The target was a homologous-pairing protein 2 winged helix domain-containing protein from Lipomyces, possibly just one domain of it. The site combined strands bearing exposed hydrophobic side chains, neighboring loops and an acidic helical stretch.

Target sequence: MGPKKEKQQAPTVDEAESRILSYMISQNRPYSATDVFQNLHGAMSRPVVNRALAALEARGQLDAKTFGKQVIYVAKQTDGGLGGAEDRQEERSEEEIANEIEELKGEDEALGKQAARLKADLSEVQKTPRTDELISRNAELHAQVRIFHILNL

The starting design was a 93-residue minibinder: SEEEEFDISAFMNELTDILDEFNRKVRKAKSKEERRRLKEEAVRKLREAIREARLKSGDFSKEEAKEILAWLAKYAGREAREVLRQVMLEMEQ

Here is the predicted structure of the unmutated complex.
């Protein structure tokens, strides 16, 4: 006597959310709910997909933005950024890590040179004995340099 | 529907395809010169994709394209982010 046939149930809410989260992470691409529904090939109904995506976004496990009539979802990024599920198949080599370090050093150096240039320009304005207008512009330029530094982090 | 409605998701997938190709190639690049060339190539491809999308849809504005690029840049890796920023800068002209 085999086991009685049990009623097969759709995935629980937690199972659906976990599966969709895993899918979004593995794909690492921006998708609409329609894209996710179609790409899962009937594994879940559209309402289940919609609910899961919204819940995951509400918990901060996905990010979303509305463009026109479409809401687009994307997984939170860890490294490498958007695109390239294939890029996740292997650990990064020492060469890849070294290249990234050198690129970051180069970018830091370029930003430092730009900041130094802006400071030098501001210094030249300060050396000229000038009206209150120039003093006010100096204060404004200092503020702009600070904002620029903050935005480039 | 069959109307001339712009498909944001399809457009983003096209941009992501370009970024995927760029990310794959730049990981294998062996010199700063090749990395610079790859960045220039990616910028050209993204600009062309945006130009084509805007020609296909009169309602797809320059500002909407920049909003999409900025949003993608939040999630892009460092090198792809620089490519996206460069595209946005060139669009200001």
């Amino acid at each position: 006597m085999g086991p009685k046939k049990e009623k097969q149930q759709a995935p629980t809410v937690d199972e659906a959310e976990s599966r969709i989260l895993s899918y979004m992470i593995s794909q690492n691409r921006p998708y609409s709910a329609t894209d996710v529904f179609q790409n899962l090939h009937g594994a879940m109904s559209r309402p289940v997909v919609n609910r899961a995506l919204a819940a995951l976004e509400a918990r901060g496990q996905l990010d979303a933005k509305t463009f026109g009539k479409q809401v687009i979802y994307v997984a939170k990024q860890t490294d490498g950024g958007l695109g390239g599920a294939e890029d996740r198949q292997e650990e990064r080599s020492e060469e890849e890590i070294a290249n990234e370090i050198e690129e970051l050093k180069g970018e830091d150096e370029a930003l430092g040179k730009q900041a130094a240039r802006l400071k030098a320009d501001l210094s030249e304005v300060q050396k000229t004995p000038r009206t209150d207008e120039l003093i006010s512009r100096n204060a404004e330029l200092h503020a702009q340099v600070r904002i620029f530094h903050i935005l480039n982090l | 529907s069959e109307e001339e409605e712009f498909d944001i998701s399809a457009f983003m997938n096209e941009l992501t395809d370009i970024l995927d190709e760029f990310n794959r190639k730049v990981r294998k690049a062996k010199s700063k010169e090749e990395r610079r060339r790859l960045k220039e190539e990616a910028v050209r491809k993204l600009r062309e994709a945006i130009r084509e999308a805007r020609l296909k849809s009169g309602d797809f504005s320059k500002e909407e394209a920049k909003e999409i690029l900025a949003w993608l840049a939040k999630y892009a890796g460092r090198e792809a982010r620089e490519v996206l920023r460069q595209v946005m800068l060139e669009m200001e002209q």

All structures and effects described here came from computation, and none was measured in an experiment.

At the start, the binder's first helix laid Ile8, Met12 and Thr16 across target Arg29, Pro30, Phe67 and Ile72, while binder Asp17 and Asp20 formed salt bridges with that arginine. The third helix covered the target's strands with Glu67, Ile68, Trp71 and Tyr75. Each round edited the best design so far and was judged against it.

Round 1 tried R24K+R78H, and the design was about as likely to bind as before, by the model. Binder Arg24, in the first helix, had only grazed target Asp87, and Arg78, in the fourth, had brushed target Glu100, Glu103 and Glu107. Neither replacement held a contact. Salt bridges from binder Arg27 and Arg35 to target Glu96 and Glu103 also disappeared, suggesting that they contributed little. The edits were dropped.

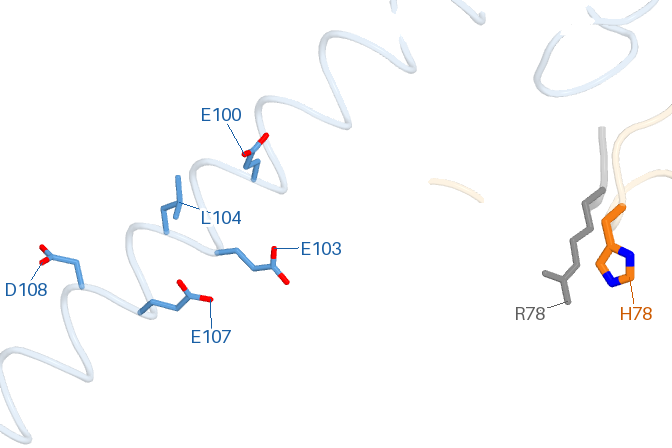
R78H, with the old side chain in gray, the new one in orange, and target residues including Glu100, Glu103 and Glu107 in blue. In every panel, a dashed line is a polar contact in that particular model; a bond that most other predictions lack is treated as absent in the text.

Round 2 made L72I in the third helix, with no real change in the prediction. Binder Leu72 had rested against target Leu82, whereas isoleucine found no lasting partner. That contact seemed dispensable when size and hydrophobicity were preserved. Leucine stayed.

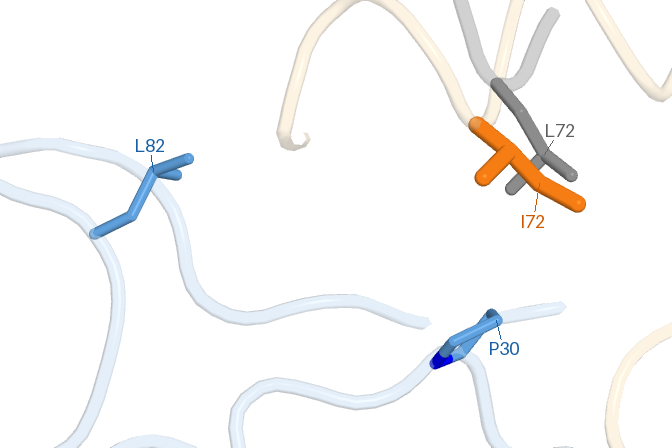
L72I beside target Pro30 and Leu82.

In round 3, G77M+E79H left the modelled chance of binding level. Binder Gly77, in a loop, had skimmed target Gly80, Gly81 and Leu82, and binder Glu79, in the fourth helix, had sat near the like charge of target Glu103. Neither new residue engaged the target, and the binder shifted. Any relief of repulsion brought no net benefit, and the pair was set aside.

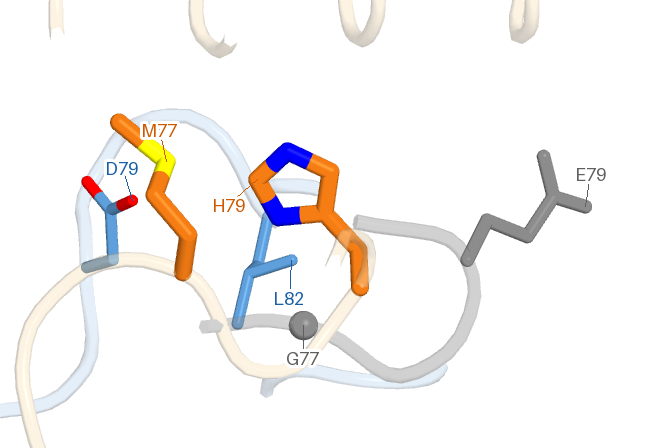
G77M+E79H near target Asp79 and Leu82, with the old binder overlaid on the new pose.

E5K+E67Q, in round 4, made binding neither more nor less likely, by the model. Binder loop residue 5 lost its faint contact with target Lys69. Glutamine at binder position 67 gave up a salt bridge to target Lys65 and packing against Lys65 and Phe67. Exposed ion pairs often contribute little because water competes for them, which may have applied here. Neither edit was kept.

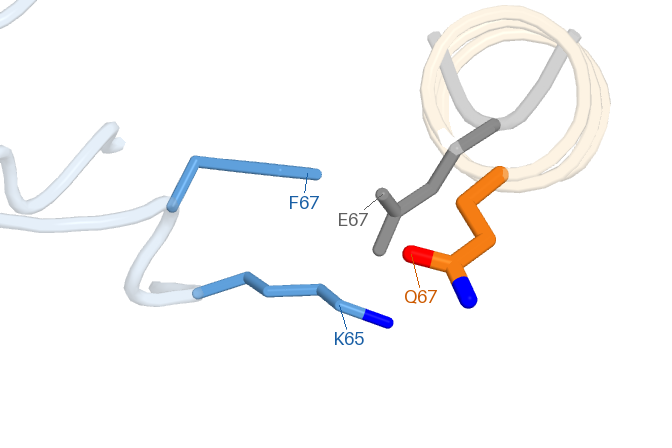
E67Q with target Lys65 and Phe67.

Round 5 tested G77L, and the prediction held steady. Leucine in this binder loop packed against target Gly80 and Gly81, which glycine had hardly reached. Glycines offer little hydrophobic surface, a plausible reason why the added contact earned nothing. The binder retained Gly77.

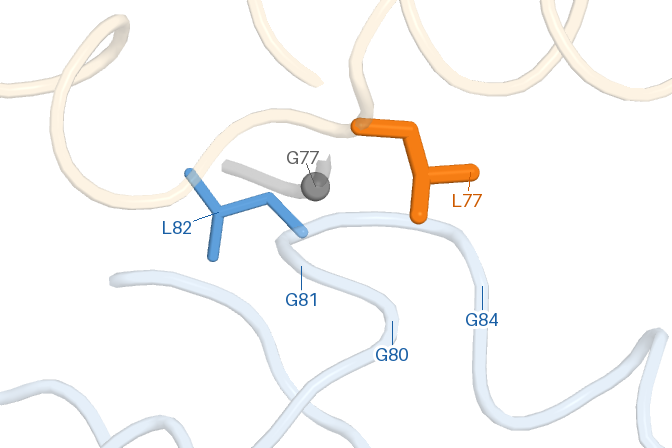
G77L against target Gly80, Gly81, Leu82 and Gly84.

Round 6 took R78H alone and produced a design about equally likely to bind, by the model. Histidine, mostly uncharged at neutral pH, lost the arginine's glancing contacts with the target's acidic helix. As in round 1, they appeared to matter little, and the starting design remained in place.

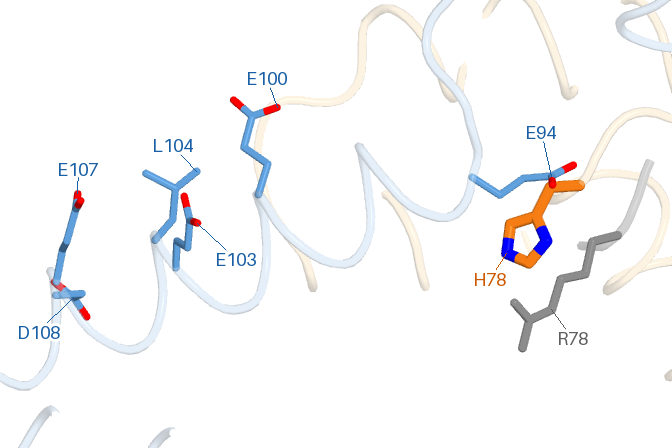
R78H and the target's acidic stretch, including Glu100, Glu103 and Glu107.

Round 7 introduced L72F, which the model judged less likely to bind. The ring packed against target Pro30, where leucine had met target Leu82. The binder moved, and its Asp20 and Asn23 lost their contacts with target Gly83 and Leu82, respectively. Since isoleucine had been tolerated, the ring's bulk was the probable trouble. The edit was discarded.

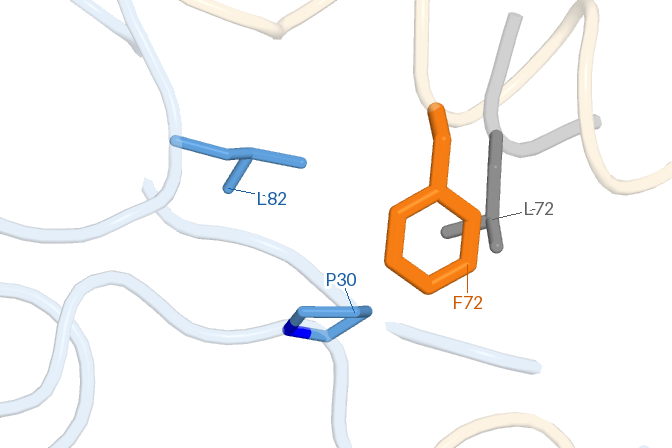
L72F with target Pro30 and Leu82.

Round 8 made Y75L in the third helix, and the design was more likely to bind, by the model. Leucine gave up the tyrosine's hydrogen bond and packing with target Asp63, but still packed against target Val74, Gln77 and Leu82 and kept the backbone hydrogen bond with Leu82. Elsewhere, binder Asn13 gained contacts with target Pro30 and Tyr31, and binder Asn23 bonded to the backbone of target Gly83. The smaller side chain may have let both helices settle more comfortably. This became the best design so far.

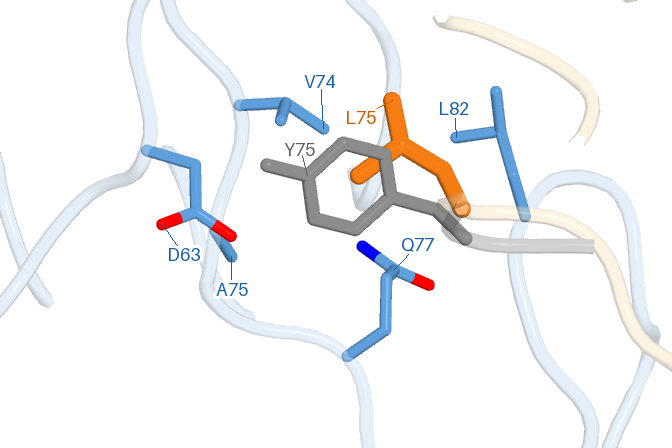
Y75L among target Asp63, Val74, Gln77 and Leu82.

With L75Y+A76Q in round 9, predicted binding became less likely. Binder Tyr75 recovered its hydrogen bond to target Asp63 but lost hold of target Leu82 as the binder shifted. In the adjoining binder loop, Gln76 made no stable contact where alanine had grazed target Gly81 and Leu82. The result agreed with round 8, although the glutamine could have shared the blame. The Y75L design was retained.

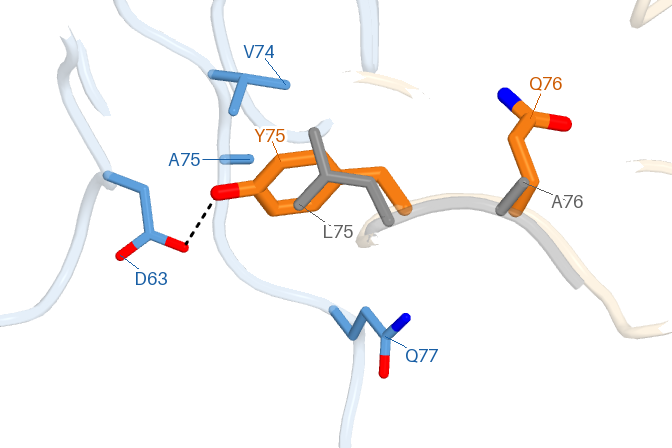
L75Y+A76Q near target Asp63, Val74 and Gln77, with the old binder superimposed on the new pose.

Round 10 put N13H into the first helix, leaving the computed likelihood of binding essentially unchanged. Histidine kept the backbone hydrogen bond to target Arg29 and the packing against Tyr31, but exchanged side-chain bonds to target Arg29 and Pro30 for one to Asp35. It looked like an even trade and was not carried forward.

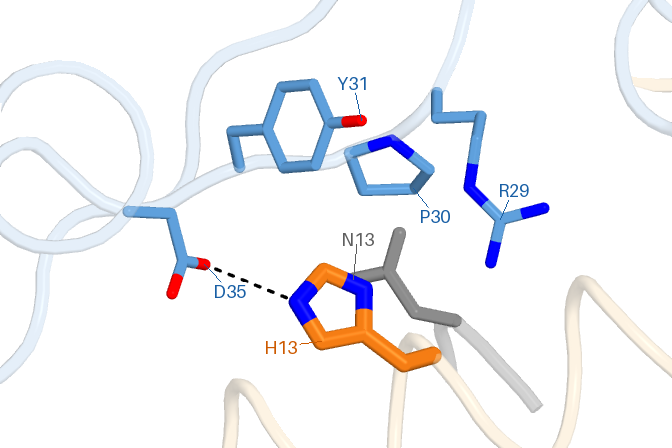
N13H with target Arg29, Pro30, Tyr31 and Asp35.

The model saw little difference after K30L+E67Q in round 11. Binder loop position 30 had no settled contact with either side chain. Binder Gln67 lost the salt bridge to target Lys65 and only brushed target Phe67, again suggesting that this ion pair was optional. Both edits were left behind.

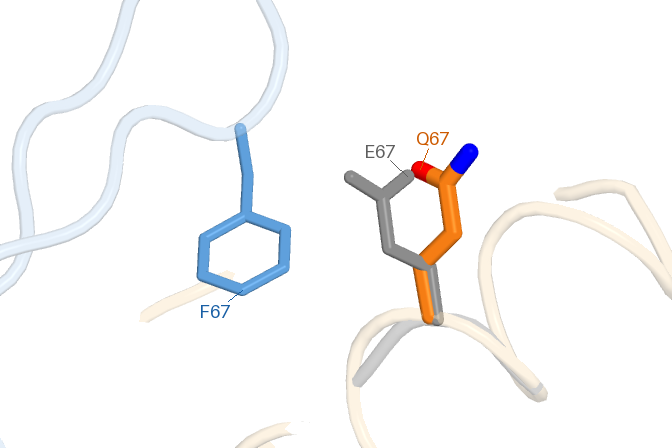
E67Q beside target Phe67, with the old binder laid over the new pose.

Round 12 combined S9Y+R27Q, both in the first helix, and the result was far less likely to bind, by the model. Binder Ser9 had hydrogen-bonded to target Asp35 and, through its backbone, to target Gln70. Tyrosine did neither, and binder Asn13 lost its contacts with target Pro30 and Tyr31. Binder Gln27 merely grazed target Ala85, where arginine had sat near the like charge of target Arg88. Crowding at position 9 seemed the likelier cause, though the edits were not tested separately. The pair was rejected.

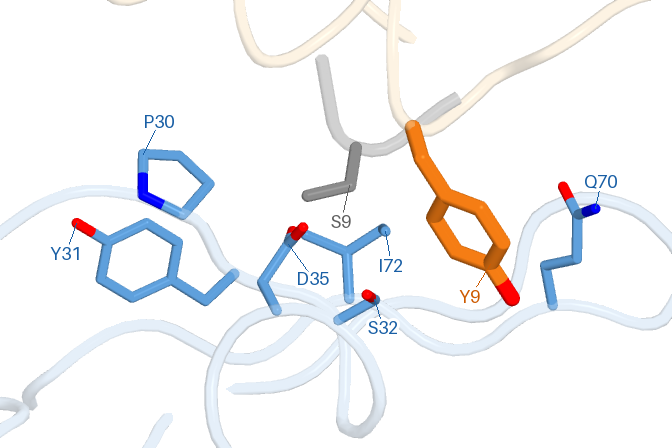
S9Y among target residues including Ser32, Asp35 and Gln70.

Round 13 combined S9A+N13Q, which the model found more likely to bind. Binder Ala9 kept the backbone bond to target Gln70 while losing the bond to Asp35. Binder Gln13 reproduced the asparagine's hydrogen bonds to target Arg29 and Pro30 and its packing against Tyr31. Binder Trp71 now also reached target Pro30, while binder Asp20 left target Gly83. A snugger fit around the proline was one possible explanation, but neither edit could be credited alone. Both entered the best design so far.

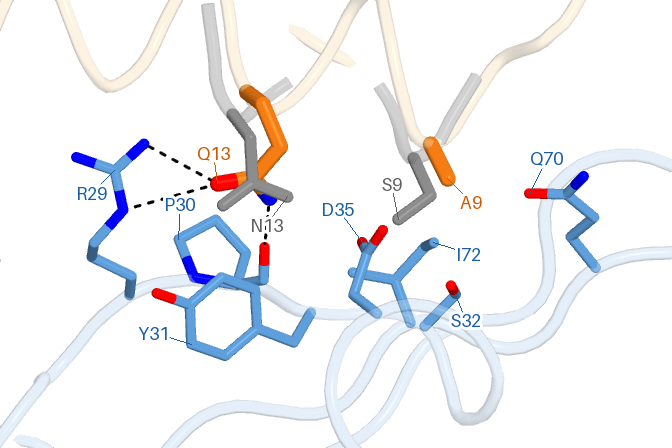
S9A+N13Q with target Arg29, Pro30, Tyr31, Asp35 and Gln70.

After E5P+L75F in round 14, the design was less likely to bind, by the model. Proline removed the salt bridge that binder Glu5 had by then formed with target Lys69. Binder Phe75 packed against target Pro30, Val74 and Gln77 but lost both the packing and the backbone bond with Leu82. Either edit could have hurt, and neither was kept.

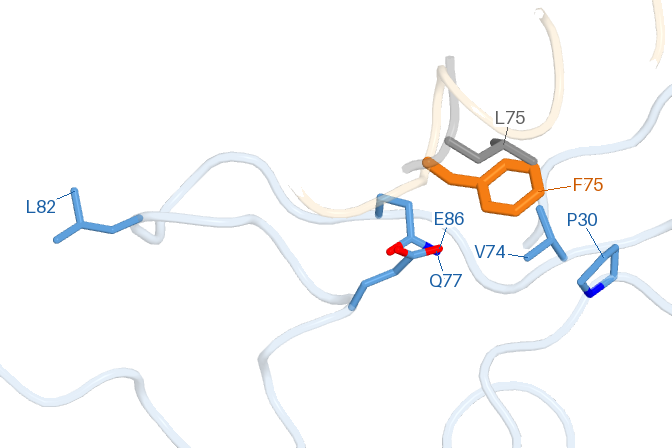
L75F among target Pro30, Val74, Gln77 and Leu82.

Round 15 tried E5R+E67A, and the predicted chance of binding hardly moved. Binder Arg5 faced target Lys69 with a like charge, and binder Ala67 lost the bridge to target Lys65 and scarcely reached Phe67. Losing both salt bridges at no evident cost hinted that the lost Lys69 bridge did not explain round 14. The best design so far stood.

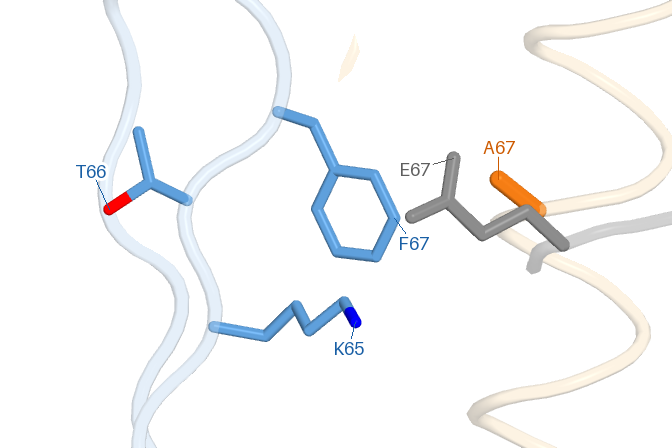
E67A beside target Lys65, Thr66 and Phe67.

L72T, in round 16, made binding less likely, by the model. Binder Leu72 had only light contact with target Pro30 and Leu82, and threonine still brushed Leu82, so direct contacts explained little. Despite some gains elsewhere, binder Met12 came off target Phe67 and binder Trp71 off target Pro30. A small, polar residue with a weaker preference for helices may have supported these side chains less well. Leucine was retained.

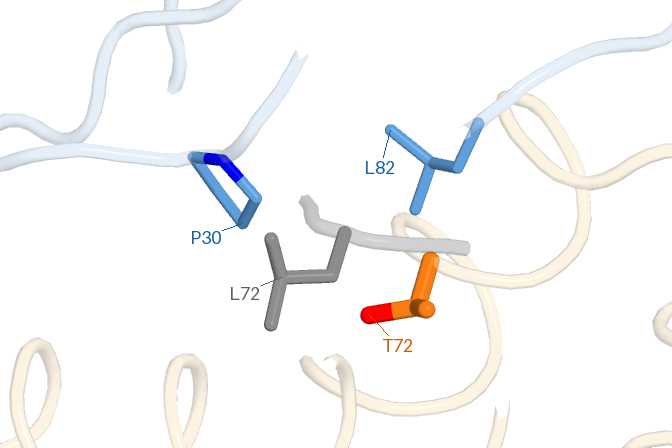
L72T near target Pro30 and Leu82.

Round 17 paired E5Y+L75F, and the model rated the design less likely to bind. Binder Tyr5 lost the bridge to target Lys69. Binder Phe75 kept target Val74 and Gln77 but again let go of Leu82, and the binder changed position. The repeated pattern cast suspicion on phenylalanine, although it was never tested alone. The edits were dropped.

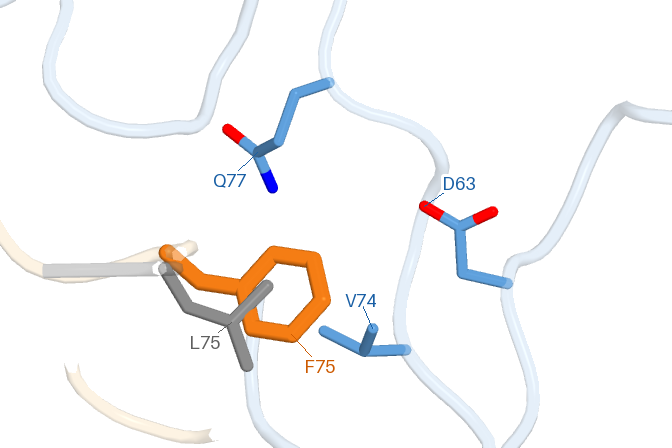
L75F with target Asp63, Val74 and Gln77, the old binder overlaid on the new pose.

Round 18 made E79D+M88I in the fourth helix, leaving the design about as likely to bind, by the model. The shorter binder Asp79 no longer sat close to target Glu103, and binder position 88 had no persistent contact before or after. Removing that like-charge pairing again brought no evident gain, and the edits were not adopted.

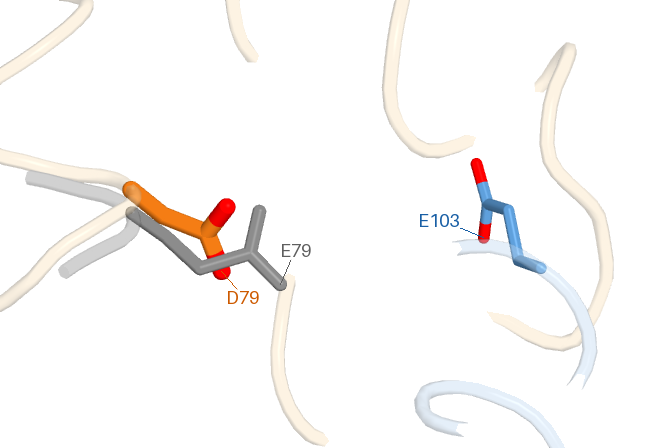
E79D and target Glu103.

The best design overall came from round 13 and carried S9A+N13Q+Y75L. By the model, it was far more likely to bind than the starting design, and its interface was predicted with confidence.

Final sequence: SEEEEFDIAAFMQELTDILDEFNRKVRKAKSKEERRRLKEEAVRKLREAIREARLKSGDFSKEEAKEILAWLAKLAGREAREVLRQVMLEMEQ

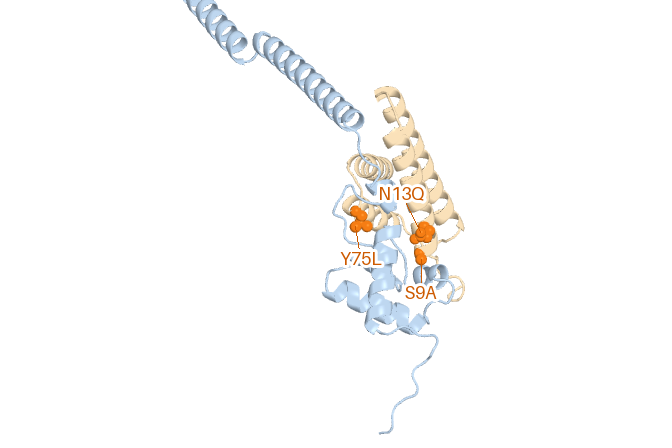
The whole final complex, with the target in pale blue, the binder in pale orange and the side chains that differ from the start as orange spheres.

Taken together, the predictions favored a binder that covered the target's hydrophobic patch with two helices. Binder Ile8, Met12, Ile68 and Trp71 gathered around target Phe67, with the tryptophan also spanning Pro30, Ile72 and Val74. Beside them, binder Thr16 packed against target Arg29, and binder Asp17 and Asp20 paired with its charge. None of these positions was edited, so their importance was inferred from contacts alone.

Among the edited binder positions, the model preferred leucine at 75, against target Val74, Gln77 and Leu82, and an aliphatic residue such as leucine or isoleucine at 72. It favored a small residue at 9 together with a hydrogen-bonding one at 13, with alanine and glutamine the best pair tried. The choices to avoid were phenylalanine or threonine at 72, tyrosine at 75 and, on evidence from paired edits, phenylalanine at 75 and a bulky ring at 9. Changing peripheral charges at binder positions 5, 24, 67, 78 and 79 generally made little predicted difference, so a close fit over the hydrophobic patch appeared to matter more than salt bridges around its rim.